# Fitting a minibinder to an acetyltransferase surface

How can a small protein grip a surface that mixes oily side chains, exposed backbone and acidic loops? Burying nonpolar groups is favorable, but each polar group that gives up its water needs a new partner. That is the problem posed by this site on [ribosomal protein bS18]-alanine N-acetyltransferase from Piscirickettsiaceae.

Target sequence: MTSSDLSWVLSVEQQAYDYPWSEQGFEKALDDGLAYLLCDVDHRPLGYACFLTVLDEAHLLNFCIASKYVRQGVGFAAMQALIEYFKSADYQIMLLEVRESNSAVHLYKKLGFKENGIRPNYYKAMVYEGGELVQGREDAVLMSLNLADQE

Starting 84-residue minibinder: MRIRIRARGNPKELKYVIRKIKEASARGDRRMLARLVRRLRRLEDFIPGASVEVRESADGRYLDITVRFREDGRPVEEAFTVRQ

Predicted structure:
């Protein structure tokens, strides 16, 4: 990802999430060199990912496939490519936090991520209270994938 | 389906790993030191214009590490020795 991609990335982010990242959030990831554009072989943007690294740990902070490409196996293929990218750079573990309600939990389990815990009421969410839909909070599921080769 | 990953590559990652190598050596963490040196050598492939040289001392007790890269278009060299 480069700064020329930000307008497209922000448009996709705002369409995909009720609580999108700010432009400043993407700018920080870009400055740190941890913002990745996910493309097809013809260089068409399909989605993006943003990470934070701590030692040999890769923390997935944001992963999004543009709505046009959803449910076509693109998310699985993109995550496989990211896993291989960080494995080839000798990272030892990939970690993420995801909304309990997010269908991506099934994607991450299929990729071999294991659930490690829950952060109660971590995310802003619309929830039902007394039969009304109101702003509240939702749990985060903590997941990890071992990247290390067994030699 | 093939996915291409496009990233800028940032020399800040080299500097971060160099700092962590020095810290691991200082605390005697030989396993982490070996892992971080391996990571530093692989970063050469992901950061344009970067080169990494690692030489072991004759007695095997030290590593001489030289990292060359570009920062804002200027060549930068980080050369240092750590105990393993």
């Amino acid at each position: 990802m480069t700064s020329s991609d930000l307008s497209w990335v922000l448009s996709v982010e705002q369409q995909a999430y009720d609580y999108p990242w700010s432009e400043q959030g993407f700018e920080k990831a870009l400055d740190d060199g941890l913002a990745y554009l996910l493309c097809d072989v013809d260089h068409r943007p399909l989605g993006y990912a943003c990470f934070l690294t701590v030692l040999d740990e890769a923390h997935l902070l944001n992963f999004c496939i543009a709505s046009k490409y959803v449910r076509q196996g693109v998310g699985f293929a993109a995550m496989q490519a990211l896993i291989e990218y960080f494995k080839s750079a000798d990272y030892q573990i990939m970690l993420l936090e995801v909304r309990e309600s997010n269908s991506a939990v099934h994607l991450y389990k299929k990729l071999g991520f294991k659930e490690n815990g829950i952060r109660p009421n971590y995310y802003k969410a619309m929830v039902y209270e007394g039969g009304e839909l109101v702003q509240g909070r939702e749990d985060a599921v903590l997941m990890s994938l071992n990247l290390a080769d067994q030699e | 389906m093939r996915i291409r990953i496009r990233a800028r590559g940032n020399p800040k990652e080299l500097k971060y790993v160099i700092r962590k190598i020095k810290e691991a050596s200082a605390r005697g963490d030989r396993r982490m030191l070996a892992r971080l040196v391996r990571r530093l050598r692989r970063l050469e492939d992901f950061i344009p214009g970067a080169s990494v040289e690692v030489r072991e001392s004759a007695d095997g007790r030290y590593l001489d590490i030289t990292v060359r890269f570009r920062e804002d278009g200027r060549p930068v060299e980080e050369a240092f020795t750590v105990r393993q």

All complexes here are computer models, and the binding outcomes are predicted from them, not measured. Each variant is compared with the baseline, the best design so far, and its replacements are kept only if it becomes the new baseline. Residues belong to the binder unless marked as the target's.

## 1. What do R2→E and N10→M do?

Result: A predicted loss. In the baseline, loop residue R2 touches target V41, while N10 hydrogen-bonds to the backbone of target D31. The variant has no reliable placement. Methionine's side chain cannot donate such a bond, though the charge reversal may also matter.

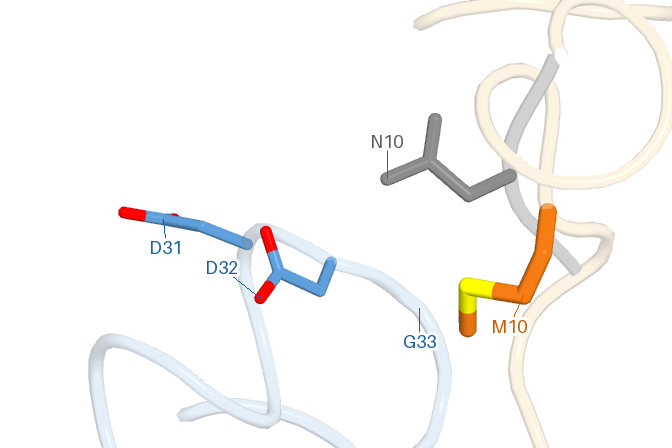
N10→M near target D31, D32 and G33, with the old side chain gray, the new one orange and target residues blue. Dashes in these pictures mark polar contacts in a single prediction; the text follows the consensus of the predictions, so the two can differ.

## 2. How do I3→V and F46→L fare?

Result: They bring a large predicted gain and set the new baseline. I3 lies against target L38, A77, A78 and A81, whereas V3 only grazes target L46. The binder shifts, and I5 picks up nonpolar target L38, L46 and V74. On helix 2, binder L46 keeps phenylalanine's contacts with target Y85, S88 and A89. Smaller side chains may allow a better fit, but neither replacement can be credited alone.

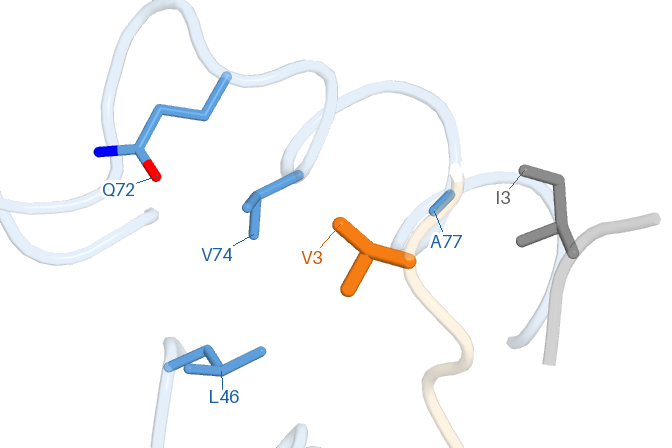
I3→V near target L46, V74 and A77, with the old binder overlaid on the new pose.

## 3. What follows from R4→F and K12→R?

Result: The pair gives a predicted loss. Position 4 touches target V41 either way, and position 12, on helix 1, turns its contact with target D31 into a salt bridge. These contacts do not explain the decline.

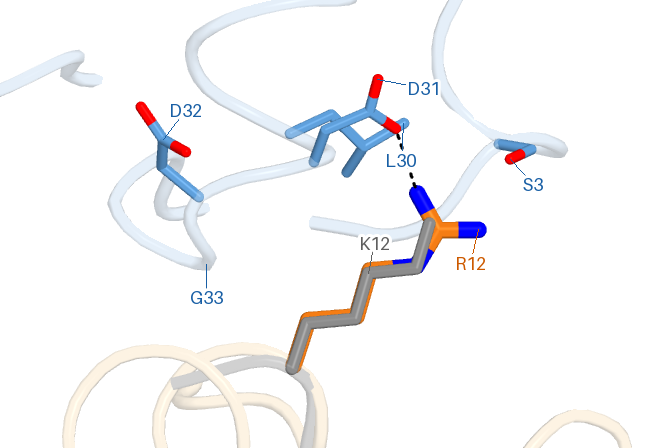
K12→R beside target D31, D32 and G33.

## 4. What is the effect of I5→F and K12→Y?

Result: A large loss is predicted. Baseline I5 nestles among target L38, L46, V74, A77 and A78, and K12 meets target D31. The variant cannot be placed with confidence. A rigid ring may fit poorly at position 5, while tyrosine removes a positive charge beside an acid.

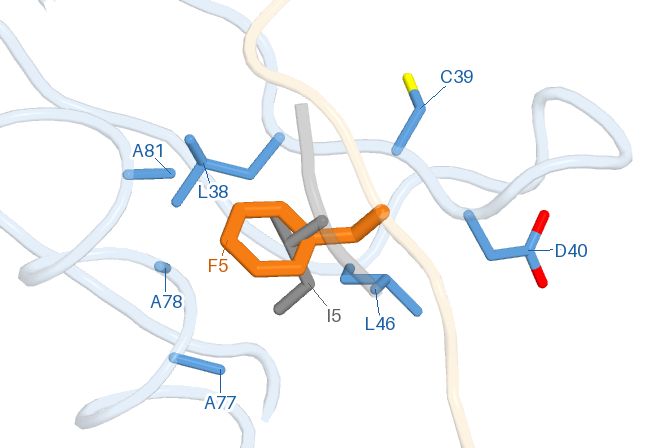
I5→F among target L38, L46, A77 and A78.

## 5. How does E13→L with R39→K compare?

Result: It is a large predicted loss. On helix 1, E13 hydrogen-bonds to target Y36 and Y85. On helix 2, R39 pairs with target D56 and bonds to the target backbone at L55, A89 and D90. No dependable pose emerges. Leucine's inability to bond with tyrosine hydroxyls is a plausible cause, but lysine's share is unresolved.

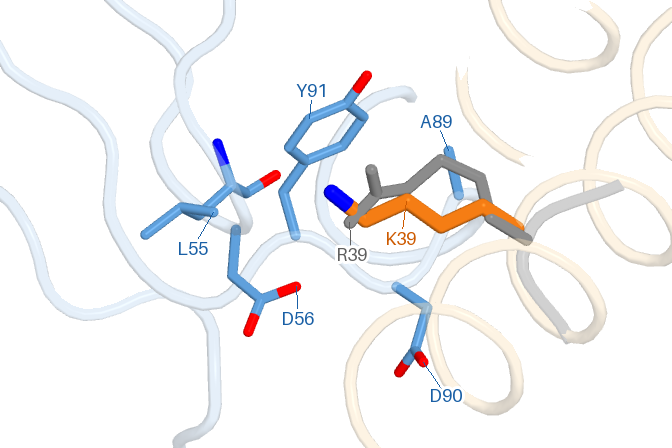
R39→K overlaid on the earlier pose, near target L55, D56, A89 and D90.

## 6. What if R39→K accompanies Y16→F?

Result: Again the predicted loss is large. Y16, on helix 1, rests against target D32 and L34 and hydrogen-bonds to target T53. The variant's position is uncertain. Removing the hydroxyl while altering the R39 network may cost too much polar anchoring.

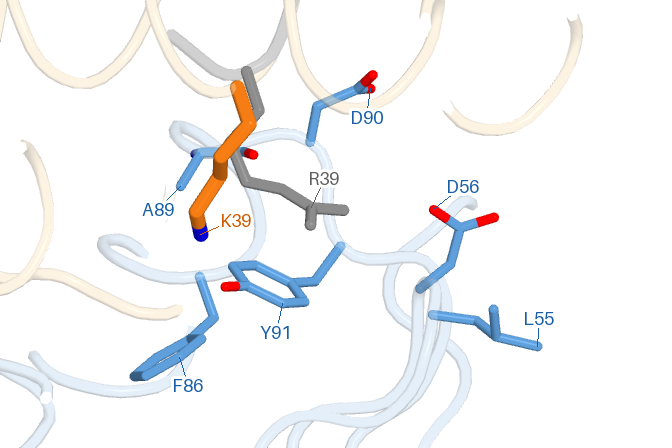
R39→K on the earlier pose, beside target D56, D90 and Y91.

## 7. What comes of I5→L and M32→F?

Result: The variant takes a large predicted loss. L5 leaves isoleucine's patch for target A81, L82 and Y85, and N10 loses its bond to the backbone of target M1. F32, on helix 2, keeps target L55 and adds target D56. Leucine matches isoleucine in size, so branching may matter at position 5.

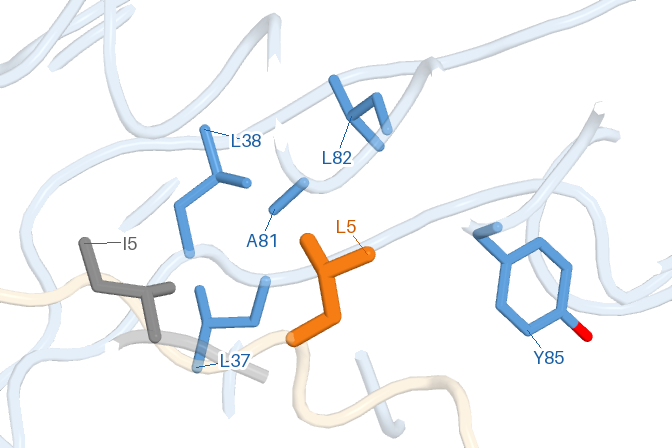
I5→L near target A81, L82 and Y85, with the old binder overlaid on the new pose.

## 8. How do K12→I and R39→I perform?

Result: They produce a large predicted loss. Both remove a positive charge next to an acid, target D31 and D56 respectively, and no convincing pose remains. Isoleucine also lacks arginine's side-chain donors, so it probably suits the target's loop backbone poorly.

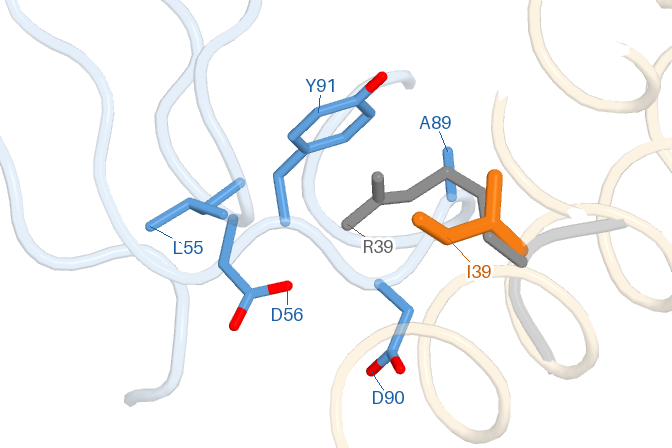
R39→I on the earlier pose, near target L55, D56 and D90.

## 9. What happens with Y16→F and R42→L?

Result: A large predicted loss. The binder adopts another pose, with F16 against target Y91 instead of target D32, L34 and T53. R42, on helix 2, bonds to the backbone of target S88, but L42 finds no lasting partner. The missing hydrogen bonds may have helped orient the helices.

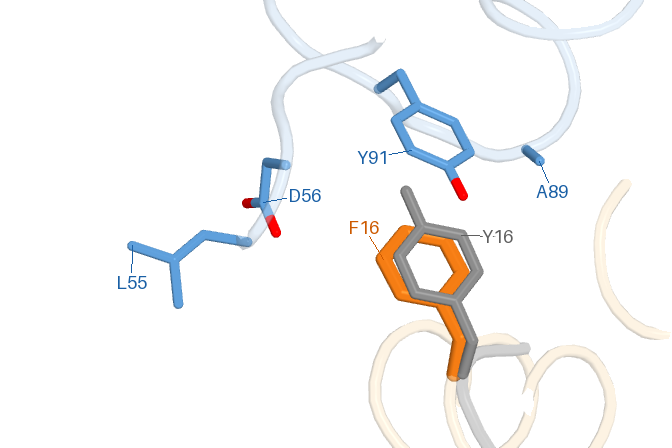
Y16→F near target L55 and Y91, with the old binder overlaid on the new pose.

## 10. Where do R4→Y and L43→I lead?

Result: To a large predicted loss. Y4 gains a backbone hydrogen bond with target C39, while position 43 loses its faint contact with target Y85 and A89. The binder slides, and V3 displaces I5 from target L38 and L46. The smaller valine may fill that patch less well.

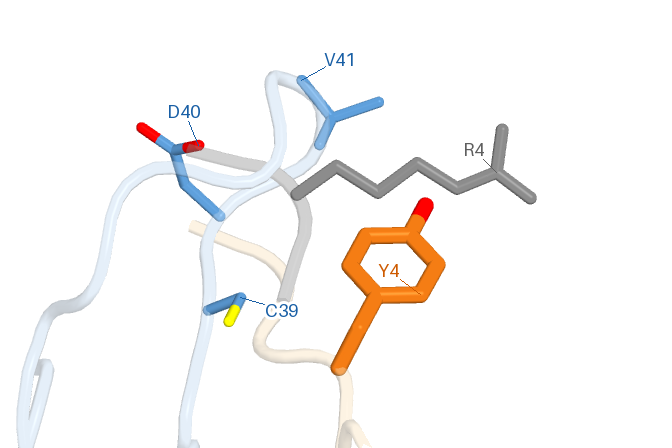
R4→Y beside target C39, D40 and V41, with the old binder overlaid on the new pose.

## 11. What do R8→K and L46→N change?

Result: The predicted loss is large. Loop residue K8 gains a hydrogen bond to target H43, and N46 one to target S88. However, position 46 leaves target A89, and R39 loses its salt bridge to target D56. A polar amide may be a poorer neighbor than leucine for target Y85.

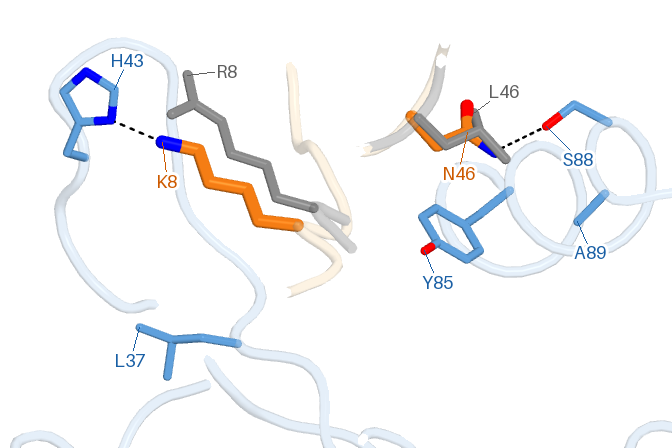
R8→K and L46→N with target H43, Y85, S88 and A89.

## 12. How does the binder respond to M32→I and R38→E?

Result: With a large predicted loss. R38, on helix 2, forms a salt bridge with target D90, whereas E38 holds no stable contact. In a different pose, position 32 moves from target L55 to target D90. Repulsion between acids could drive the rearrangement.

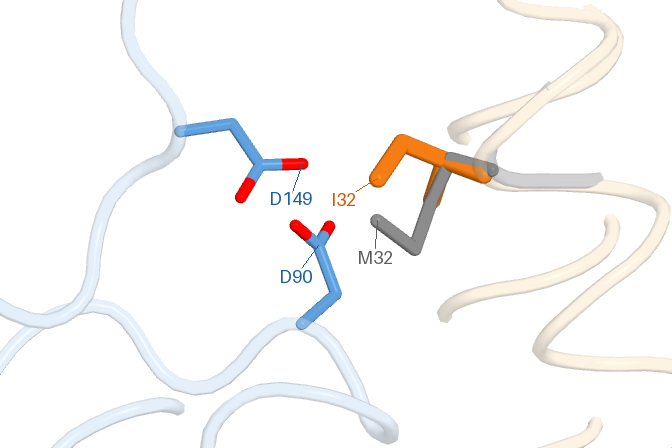
M32→I near target D90 and D149, with the old binder overlaid on the new pose.

## 13. What about I5→L with R38→K?

Result: This too is a large predicted loss. Lysine keeps the charge facing target D90, and leucine stays nonpolar, yet the model settles on no trustworthy pose. A second loss with L5 suggests that the patch around target L38 prefers isoleucine, although neither variant isolates it.

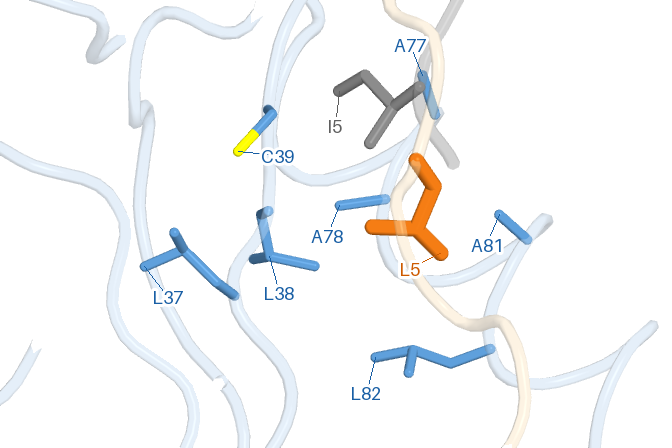
I5→L among target L38, A77, A78 and A81.

## 14. What do E13→L and I18→A yield?

Result: A large loss is predicted, and the pose is unresolved. Leucine again removes the carboxylate that bonds to target Y36 and Y85. I18, on helix 1, has no consistent target contact, so any effect of shortening it may act through the binder's fold.

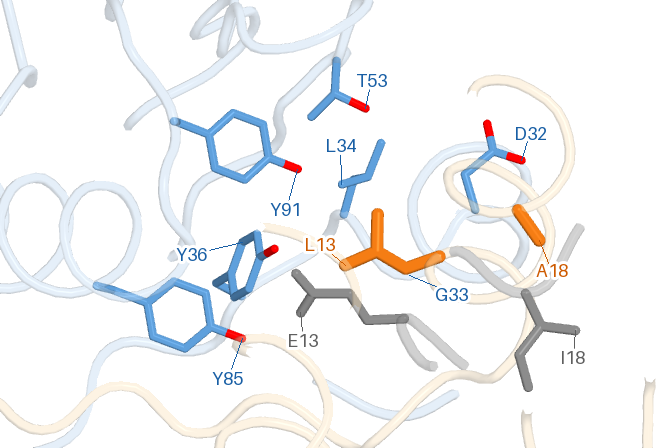
E13→L and I18→A with target G33, Y36 and Y85.

## 15. What do E13→D and R39→K yield?

Result: A large gain is predicted, and this variant becomes the baseline. The shorter D13 keeps the hydrogen bonds to target Y36 and Y85. K39 trades arginine's salt bridge to target D56 for bridges to target D90 and D149, and bonds to the backbone of target K87. R8 now packs against target L37 and N10 bonds to the backbone of target G33, although Y16 loses its bond to target T53.

Since R39→K also appears in two losing variants, its value probably depends on its partners. The shorter acid may seat the binder where lysine can reach these new contacts.

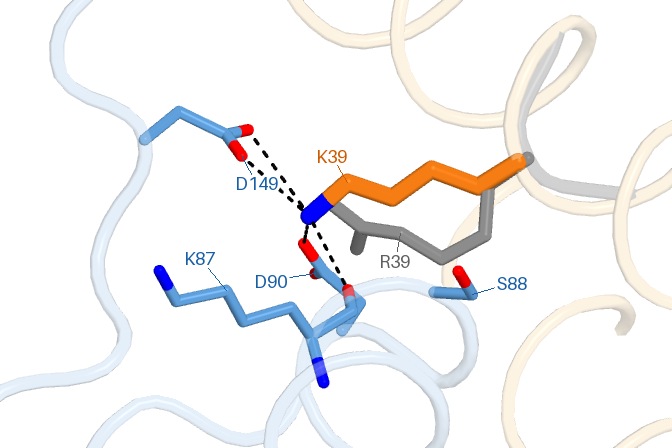
R39→K with target K87, S88, D90 and D149, with the old binder overlaid on the new pose.

## 16. How do R2→D and D13→A fare?

Result: They cause a large predicted loss, with no reliable pose. R2 only brushes target Q80, whereas D13 bonds to target Y36 and Y85. Removing the carboxylate at position 13 therefore seems the likelier cause, in keeping with both leucine variants there.

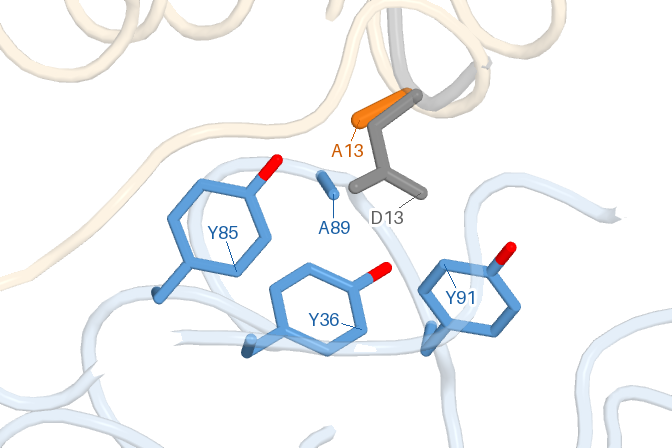
D13→A on the earlier pose, near target Y36, Y85 and A89.

## 17. What is the effect of R8→F and R31→E?

Result: A large predicted loss. R8 pairs backbone to backbone with target L37, but F8 merely skims target M1, and N10 loses contacts with target M1, Y36 and Y85. E31, on helix 2, gives up arginine's faint contact with target E151. Both a displaced loop and charge repulsion may contribute.

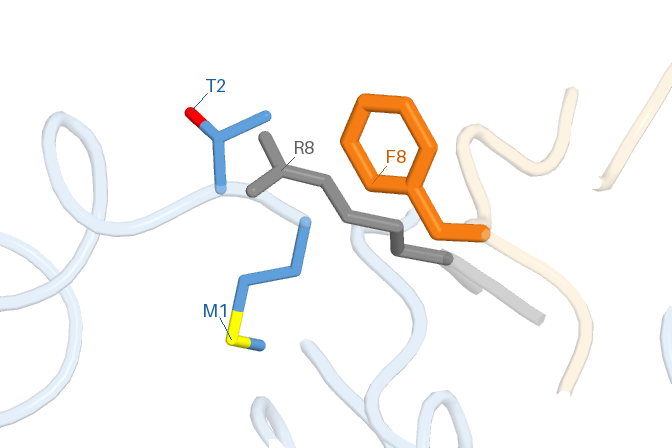
R8→F near target M1 and T2, with the old binder overlaid on the new pose.

## 18. What happens with R4→Y and R8→M?

Result: The pair brings a large predicted loss. The baseline arginines lie against target V41 and L37, and the variant has no well-defined placement. Methionine could in principle keep the backbone bond of R8, so the contacts offer no clear explanation.

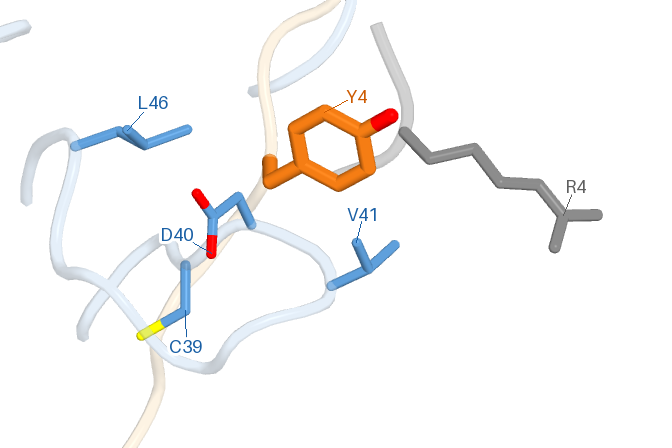
R4→Y on the earlier pose, beside target C39, D40 and V41.

## 19. How does G9→S with K39→G compare?

Result: The predicted loss is large, and the pose is uncertain. Glycine at position 39 removes the amine that pairs with target D90 and D149, a likely cost. G9 lightly touches target Y36 and Y85, where serine might crowd the loop or restrict its shape.

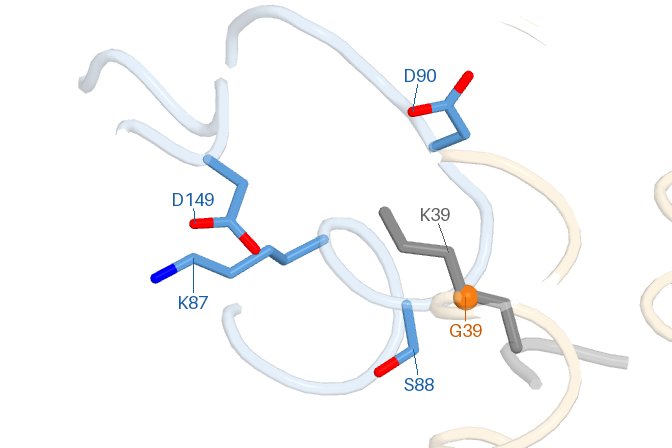
K39→G beside target K87, S88, D90 and D149.

## What does this target want from a binder?

The best design is variant 15, a large predicted gain over the start, with a confidently modeled interface. It carries I3→V, E13→D, R39→K and F46→L.

Final sequence: MRVRIRARGNPKDLKYVIRKIKEASARGDRRMLARLVRKLRRLEDLIPGASVEVRESADGRYLDITVRFREDGRPVEEAFTVRQ

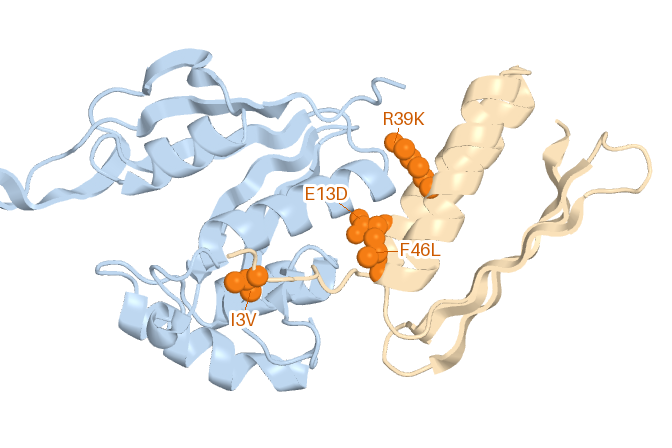
The final complex, with the target pale blue, the binder pale orange and the side chains changed from the start as orange spheres.

In the binder's opening loop, the predictions favor isoleucine at position 5 against target L38, L46, V74, A77 and A78. They also favor backbone pairing of R6 and R8 with target C39 and L37, and an asparagine at position 10 that bonds to the target backbone.

On helix 1, they favor a short acid at position 13 for target Y36 and Y85, with K12 bonding to target T53 and Y16 against target Y91. Positive side chains meet the acidic loops: K20 pairs with target D90, and R35 and K39 with target D90 and D149. Further along helix 2, R42 bonds to target S88, and L43 and L46 cover target Y85.

The predictions disfavor variants with leucine or phenylalanine at position 5, nonpolar replacements at 8, 10, 13, 39 or 42, or acids at 31 or 38. Because every replacement comes paired with another, these single-position preferences are inferences. An added hydrogen bond or salt bridge can accompany a predicted loss, so each should be judged together with the fit of the whole interface.